User: Which surface of this bacterial protein adenylyltransferase does my 65-residue minibinder cover?

Target: MSDKIYCYPNSDVLINKLNIHDRDKLREAERKLTMLRLMDLLEKPVTGKFDFEHLRNIHKYIFQDIYSWAGKIRTVDIAKSNMFCKVPFIEMQASELFRKLQNDDYLKRLPKEKFVQKAAYYFSEINALHPFREGNGRTQRELIRQLAYESGYILHFAVISEKEMVEASIDSFICDYKKMEALFTKITEIR

Starting binder: SYLDYLVNNPPALVKYIRGLFKGVGLSKVDVKALIKETLKTDDENQSDPKIKLLKALKKMVKKFM

The predicted pose of the binder on its target:
């Protein structure tokens, strides 16, 4: 599947509303603009039912000034160390995952140890779904931050290094959640 | 709101700000001093402490990024 449909011709730079064709300039502008939008969510979050539509609405809010596909499911397959969910299965897999979260009562009234176990699982499974062309990390962190907050927990994601997150994520692709649980144990504070 | 929590929990606010500017080189002492100055200065011009904090955080992002 051609990844080039998202990029400017003969380039790996994503087509964007700012008409930026330079990789570093786009990265800087995206980071600044999305950070300002994430700060708005600290006061007035994009709320929802903790379902796939809620995740998509968070992505739309964060990225709407940058990408025309903000909040939309990607149309190309993507991979890092493993293949993320293939495009035809994204909606079905999302529906199943979020129904499971509903059946887990949105992790409410769990002691910290069990909350951390479940949060690490759902964070990892949303990461494997990876439904957007870009911005999955920021979007899933915001959803899980809201979920934790409603359950009486504060998540200090910024404490986690990029290396630590990548290593935990790689293991989680083979359903080994131990590293991710350790990270969530470290960053989870009782409110 | 999460912002209300940060206003009332300085250690969490310090963690948030340090993470926000990871790689910019702000020291822990600089972050604490900036938070203290921001909360005091903005008190004169806005009565709602969470709005003061949000304004200060956005100013920091615009200045340092």

Reply: Mainly a helical face, where target Met35, Leu36, Met39 and Leu42 form a nonpolar strip beside Asp40 and Glu43. The binder also reaches target Tyr149, Ile154 and His156. All structures and outcomes here are computed predictions, unverified by measurement. Each mutant is compared with the reference, meaning the best design so far.

User: Evaluate p.Ser1Arg + p.Ala12Ser + p.Tyr16Gln + p.Lys22Met: better binder, worse binder, or equivalent?

Reply: A far worse binder, in prediction, with no reliable placement on the target. In the reference, binder Tyr16 rests against target Leu42, and binder Lys22 hydrogen-bonds to the backbone of target Ala158 and Ile160. Losing the ring or the amine could matter, but neither is isolated.

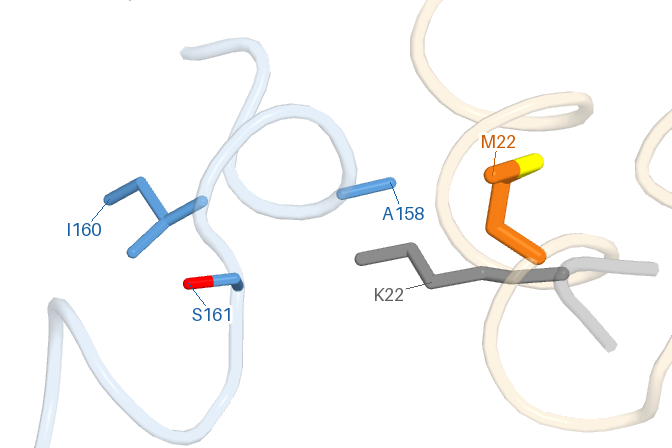
Close-up of p.Lys22Met, with the old side chain gray, the new one orange, and target Ala158, Ile160 and Ser161 blue. Each close-up shows one of several predicted models, with close polar atoms joined by dashes; the text goes by what most predictions agree on, which may be fewer bonds.

User: Would you be able to tell me whether p.Lys15Leu damages the interface?

Reply: No, predicted binding holds. Leucine keeps lysine's contact with target His156 and adds target Val159, suggesting that hydrocarbon suffices here without a charge. The starting design remains the reference.

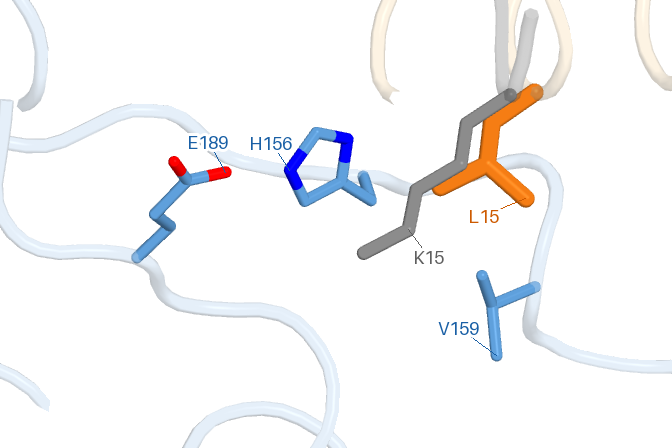
Substitution p.Lys15Leu beside target His156, Val159 and Glu189.

User: Tell me whether p.Ala12Asp + p.Arg18Val + p.Val24Asn + p.Leu54Tyr leaves binding better or worse than the reference.

Reply: Better, as modelled, and this becomes the reference. Binder Asn24 hydrogen-bonds to target Thr34, Arg138 and the Arg31 backbone, where valine has no lasting contact. Binder Asp12 and Val18 settle against target His156 and Ala158, respectively, while binder Tyr54 trades target Met39 for a hydrogen bond to Glu43. No single substitution can take the credit.

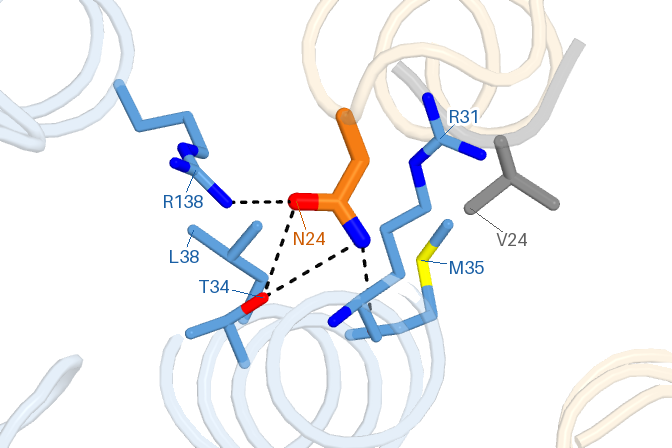
Substitution p.Val24Asn among target Arg31, Thr34, Met35 and Arg138.

User: Is p.Asp12Ala + p.Val18Arg + p.Leu26Ile + p.Asp42Ile worse at binding than the reference?

Reply: Yes, it is predicted to be far worse, and its pose is uncertain. It alters residues touching target His156, Ala158 and Arg31, plus binder Asp42, which has no stable target partner. The starting binder accommodates Ala12 and Arg18, so context probably matters.

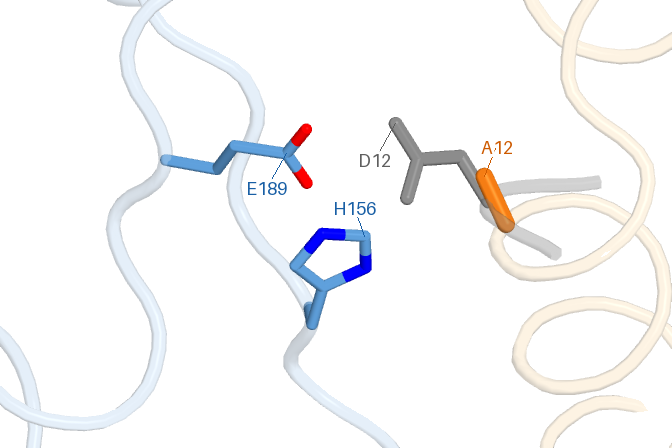
Substitution p.Asp12Ala near target His156 and Glu189.

User: Is p.Tyr54Leu + p.Lys55Glu worse at binding the target than the reference?

Reply: Yes, computed binding is worse. Binder Leu54 regains target Met39 but cannot keep tyrosine's hydrogen bond to target Glu43, and binder residues 16 to 18 lose some packing. Binder position 55 makes no steady contact either way, leaving the responsible substitution unclear.

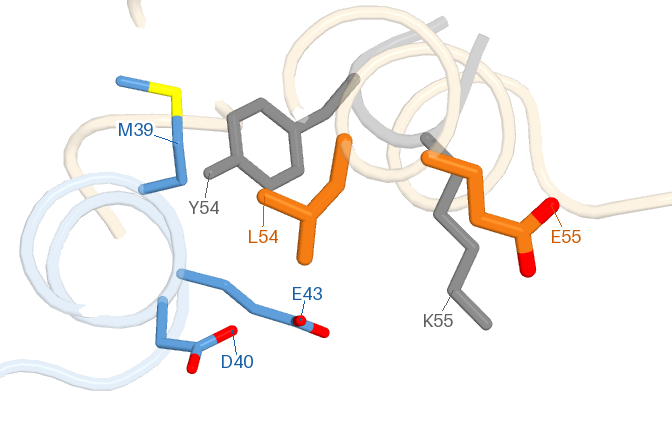
Substitutions p.Tyr54Leu + p.Lys55Glu with target Met39, Asp40 and Glu43.

User: Can you tell me whether p.Ile17Phe + p.Lys22Ala improves or worsens binding?

Reply: It greatly worsens predicted binding, leaving no dependable pose. Phenylalanine may be too bulky where binder Ile17 meets target Met39, and alanine cannot replace lysine's hydrogen bonds to the target backbone. Either could be responsible.

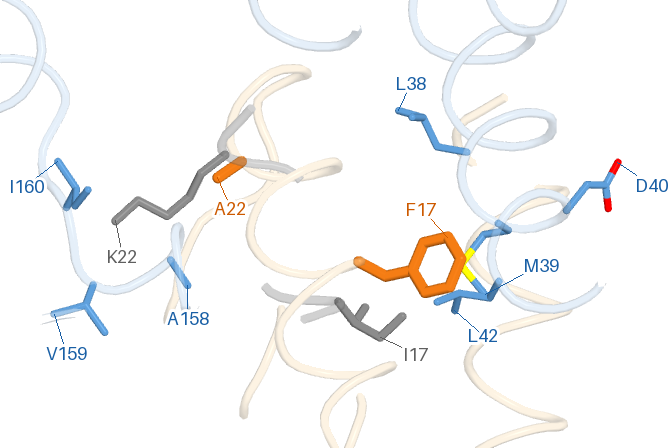
Substitutions p.Ile17Phe + p.Lys22Ala overlaid on the reference pose, with target Met39, Ala158 and Ile160.

User: Evaluate p.Tyr16Asp: better, worse, or equivalent?

Reply: Far worse, by prediction, with no convincing docked arrangement. Binder Tyr16 lies against target Leu42 and Arg145. Aspartate might seem a good partner for arginine, but this lone substitution suggests that a short, charged group cannot replace the ring's broad packing surface.

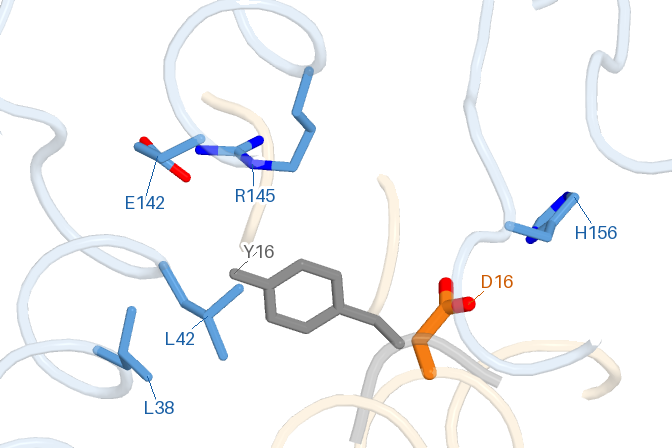
Substitution p.Tyr16Asp among target Leu38, Leu42, Glu142 and Arg145.

User: Would you be able to tell me whether p.Val18Leu damages the interface?

Reply: Yes, binding is expected to suffer severely, and the binder's placement becomes unreliable. Binder Val18 touches target Ala158. Leucine might fit poorly there, yet the starting design carries a larger arginine, so size alone is unconvincing. The contacts do not explain this loss.

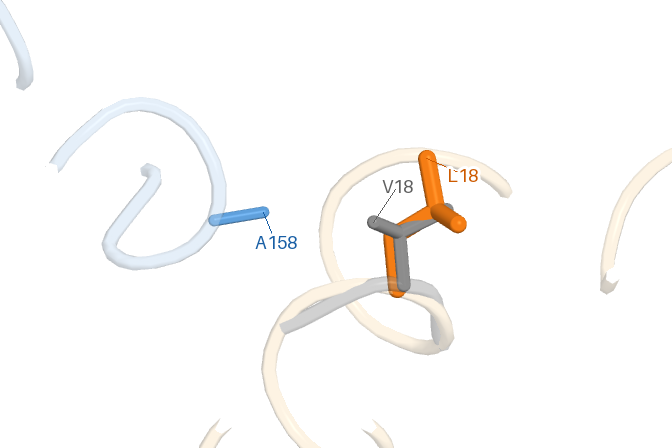
Substitution p.Val18Leu beside target Ala158.

User: Tell me whether p.Met65Tyr leaves binding better or worse.

Reply: Much worse, as computed, with no trustworthy pose. Binder Met65, the last residue, nestles against target Lys32 and Met35, and its backbone hydrogen-bonds to that lysine. A rigid ring may fit less readily than flexible methionine.

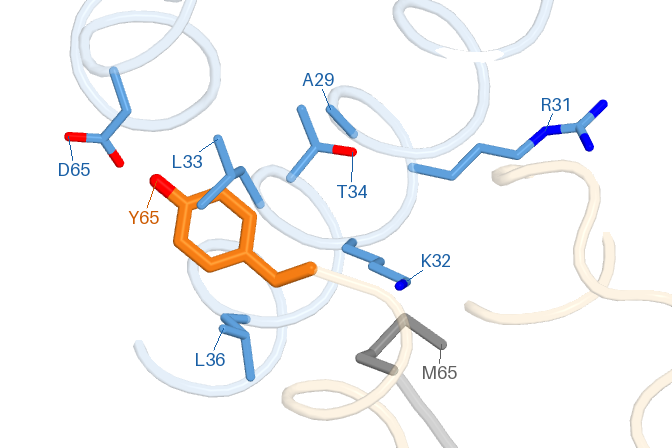
Substitution p.Met65Tyr overlaid on the reference pose, near target Arg31, Lys32 and Leu36.

User: Is p.Asp12Ala + p.Tyr16Val worse at binding than the reference?

Reply: Yes, far worse in the model, which cannot place it reliably. Alanine offers target His156 less surface than aspartate, and valine is probably too short to span target Leu42 and Arg145. This fits a need for binder Tyr16, though the two effects are inseparable here.

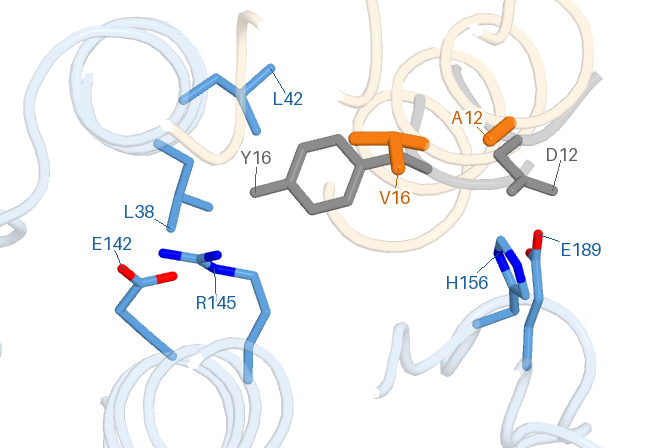
Substitutions p.Asp12Ala + p.Tyr16Val with target Leu42, Arg145 and His156.

User: Is p.Asn24Arg + p.Tyr54His + p.Val61Trp + p.Met65Asp worse at binding the target?

Reply: Yes, predicted binding is far worse, and the pose is unresolved. In the reference, binder Asn24, Val61 and Met65 all touch target Met35, so added bulk and charge may disrupt that nonpolar patch. Binder Tyr54's hydrogen bond to target Glu43 is also at risk.

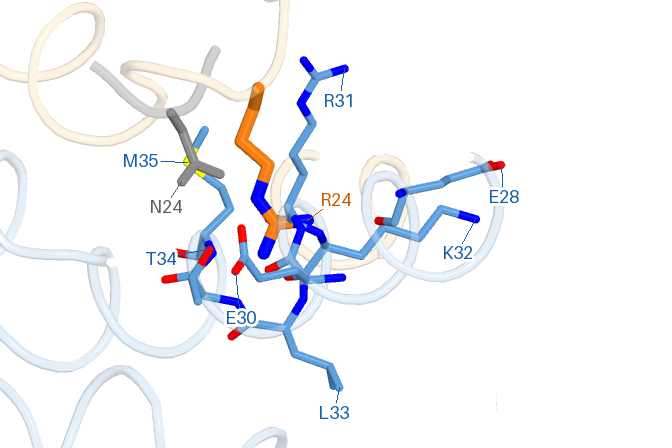
Substitution p.Asn24Arg overlaid on the reference pose, near target Arg31, Thr34 and Met35.

User: Can you tell me whether p.Ser1Thr + p.Leu39Lys + p.Lys50Ser + p.Tyr54Leu improves or worsens binding?

Reply: It sharply worsens modelled binding, and no credible pose emerges. In the reference, binder Ser1's backbone bonds to target Tyr149, and binder Tyr54 to target Glu43. Binder Leu39 and Lys50 lack steady target contacts. Replacing that leucine with a charge might disturb the binder's fold, but the cause is unsettled.

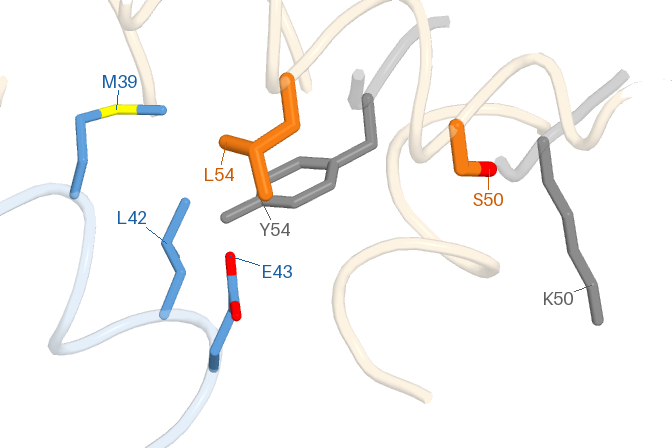
Substitutions p.Lys50Ser + p.Tyr54Leu overlaid on the reference pose, with target Met39, Leu42 and Glu43.

User: Evaluate p.Lys15Leu + p.Leu26Phe + p.Lys52Asp + p.Leu53Pro: better, worse, or equivalent?

Reply: A better binder, in prediction, and all four carry forward. Binder Leu15 and Phe26 retain contacts with target His156 and Arg31, respectively. Binder Asp52 and Pro53 have no steady target partners, but neighboring Tyr54 gains target Met39 and Leu42. Aspartate and proline often suit the start of a helix, so they may help position the binder's fourth helix, although nothing isolates that effect.

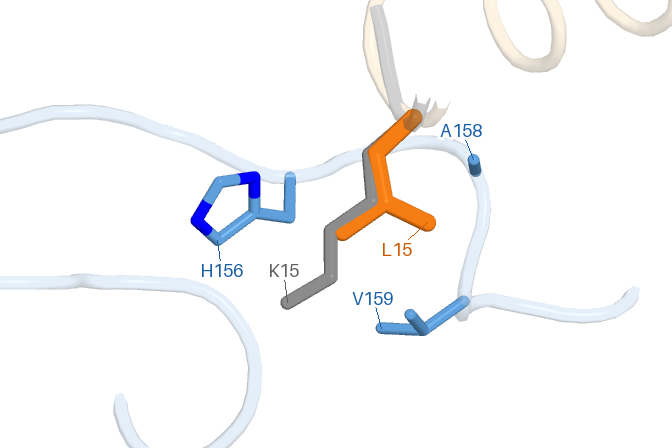
Substitution p.Lys15Leu beside target His156, Ala158 and Val159.

User: Would you be able to tell me whether p.Asn45Ile + p.Lys59Glu damages the interface?

Reply: No, it is expected to benefit binding, and becomes the reference. Neither position steadily touches the target before or after, so the effect is presumably indirect. Binder Asp12 gains a hydrogen bond to target His156 and binder Phe26 reaches target Lys32, while binder Tyr54 leaves target Met39.

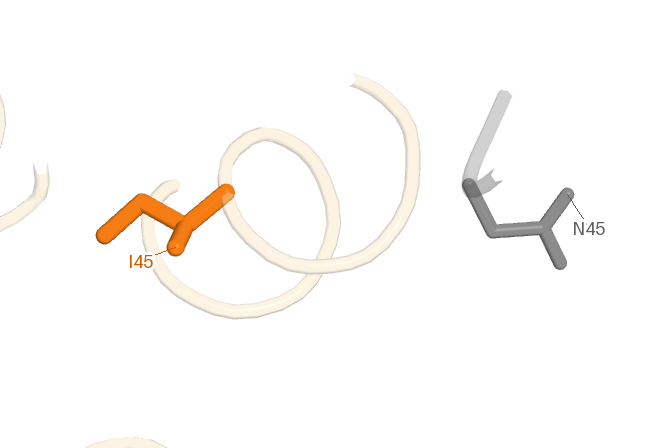
Substitution p.Asn45Ile, with no target residue close enough to draw.

User: Tell me whether p.Tyr54Leu alone leaves binding better or worse than the reference.

Reply: Better, as predicted, and it is kept. Tyrosine's hydrogen bond, now to target Asp40, gives way to leucine's nonpolar contact with target Met39, while contact with target Glu43 persists. Binder Leu20 also reaches that methionine, so fuller coverage may explain the gain. The earlier losses involving p.Tyr54Leu may reflect its companion substitutions or the different background.

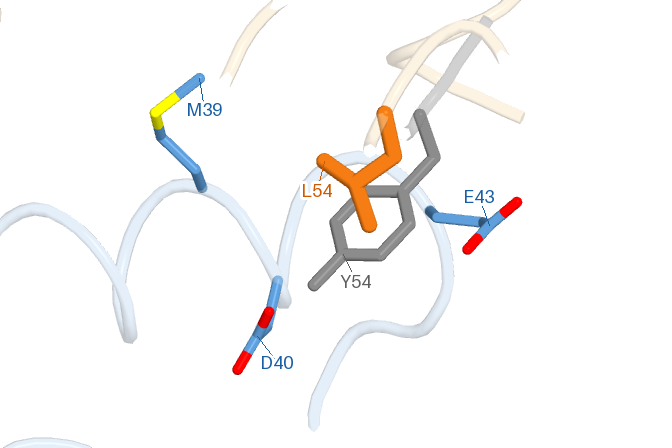
Substitution p.Tyr54Leu beside target Met39, Asp40 and Glu43.

User: Is p.Leu15Gln + p.Lys22Glu + p.Leu57Val + p.Met65Leu worse at binding than the reference?

Reply: Yes, far worse, as computed. Binder Gln15 and Val57 touch the target, but binder Leu65 loses target Leu36, and binder Glu22 forfeits the hydrogen bond to target Ala158. A carboxylate cannot donate to a backbone carbonyl as lysine can, making it a plausible contributor.

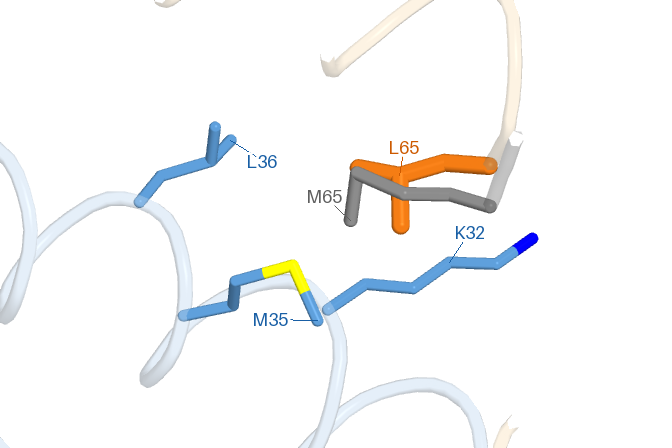
Substitution p.Met65Leu with target Lys32, Met35 and Leu36.

User: Is p.Leu3Asn + p.Asn24Glu worse at binding the target?

Reply: Yes, it is predicted to be much worse. Binder Glu24 exchanges target Thr34 and Met35 for salt bridges with target Arg138 and Arg141. Binder Asn3 still touches target Leu42, but the pose shifts and binder Tyr2 loses target Leu42 and Arg145. The new charge pairs apparently cannot offset the lost packing.

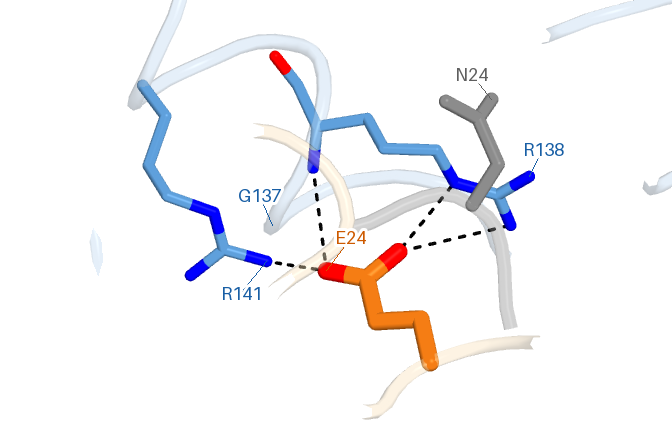
Substitution p.Asn24Glu near target Gly137, Arg138 and Arg141.

User: Can you tell me whether p.Asp12Arg + p.Leu15Val + p.Leu20Tyr + p.Asn24Glu improves or worsens binding?

Reply: It greatly worsens predicted binding. Binder Arg12 forms a salt bridge with target Glu189, and binder Glu24 pairs with target Arg138 and Arg141. However, binder Val15, Tyr20 and Glu24 lose target His156, Met39 and Thr34, respectively. Close fit may again outweigh complementary charge.

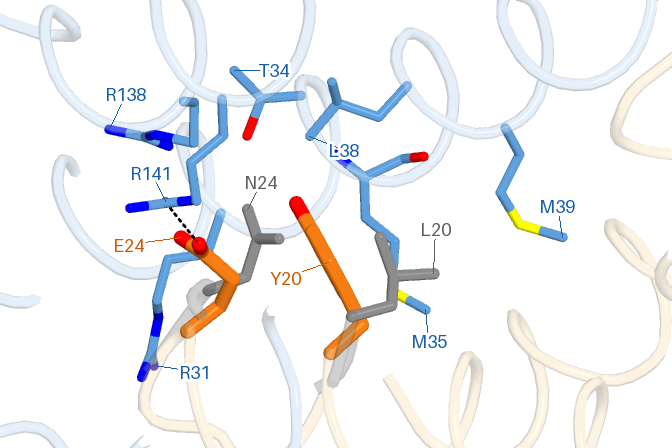
Substitutions p.Leu20Tyr + p.Asn24Glu among target Thr34, Met35, Met39, Arg138 and Arg141.

User: Which design is best overall?

Reply: The reference obtained with p.Tyr54Leu alone, predicted to bind far better than the start, with a confidently modelled interface. That substitution restores the original leucine, so the net change is p.Ala12Asp + p.Lys15Leu + p.Arg18Val + p.Val24Asn + p.Leu26Phe + p.Asn45Ile + p.Lys52Asp + p.Leu53Pro + p.Lys59Glu.

Final binder: SYLDYLVNNPPDLVLYIVGLFKGNGFSKVDVKALIKETLKTDDEIQSDPKIDPLKALKEMVKKFM

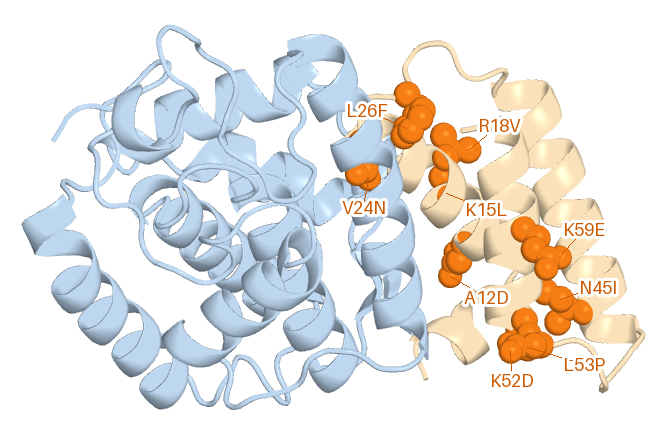
The final complex, with the target pale blue, the binder pale orange, and side chains differing from the start as orange spheres.

User: What does this target want from a binder?

Reply: The predictions favor nonpolar coverage of its helical strip. Binder Tyr2, Leu3, Leu6 and Tyr16 surround target Leu42, while binder Leu20, Phe21, Phe26, Leu54, Val61 and Met65 cover the patch around target Met35 and Met39. Single substitutions support an aromatic ring at binder position 16, valine at 18, flexible methionine at 65 and, in the final background, leucine at 54.

At the edges, they favor binder Lys22 donating to the target backbone, neutral binder Asn24 bonding to target Thr34, and binder Lys58 pairing with target Asp40, though none is tested alone. They argue against shrinking binder Tyr16, crowding target Met35, or pursuing salt bridges at the expense of existing packing.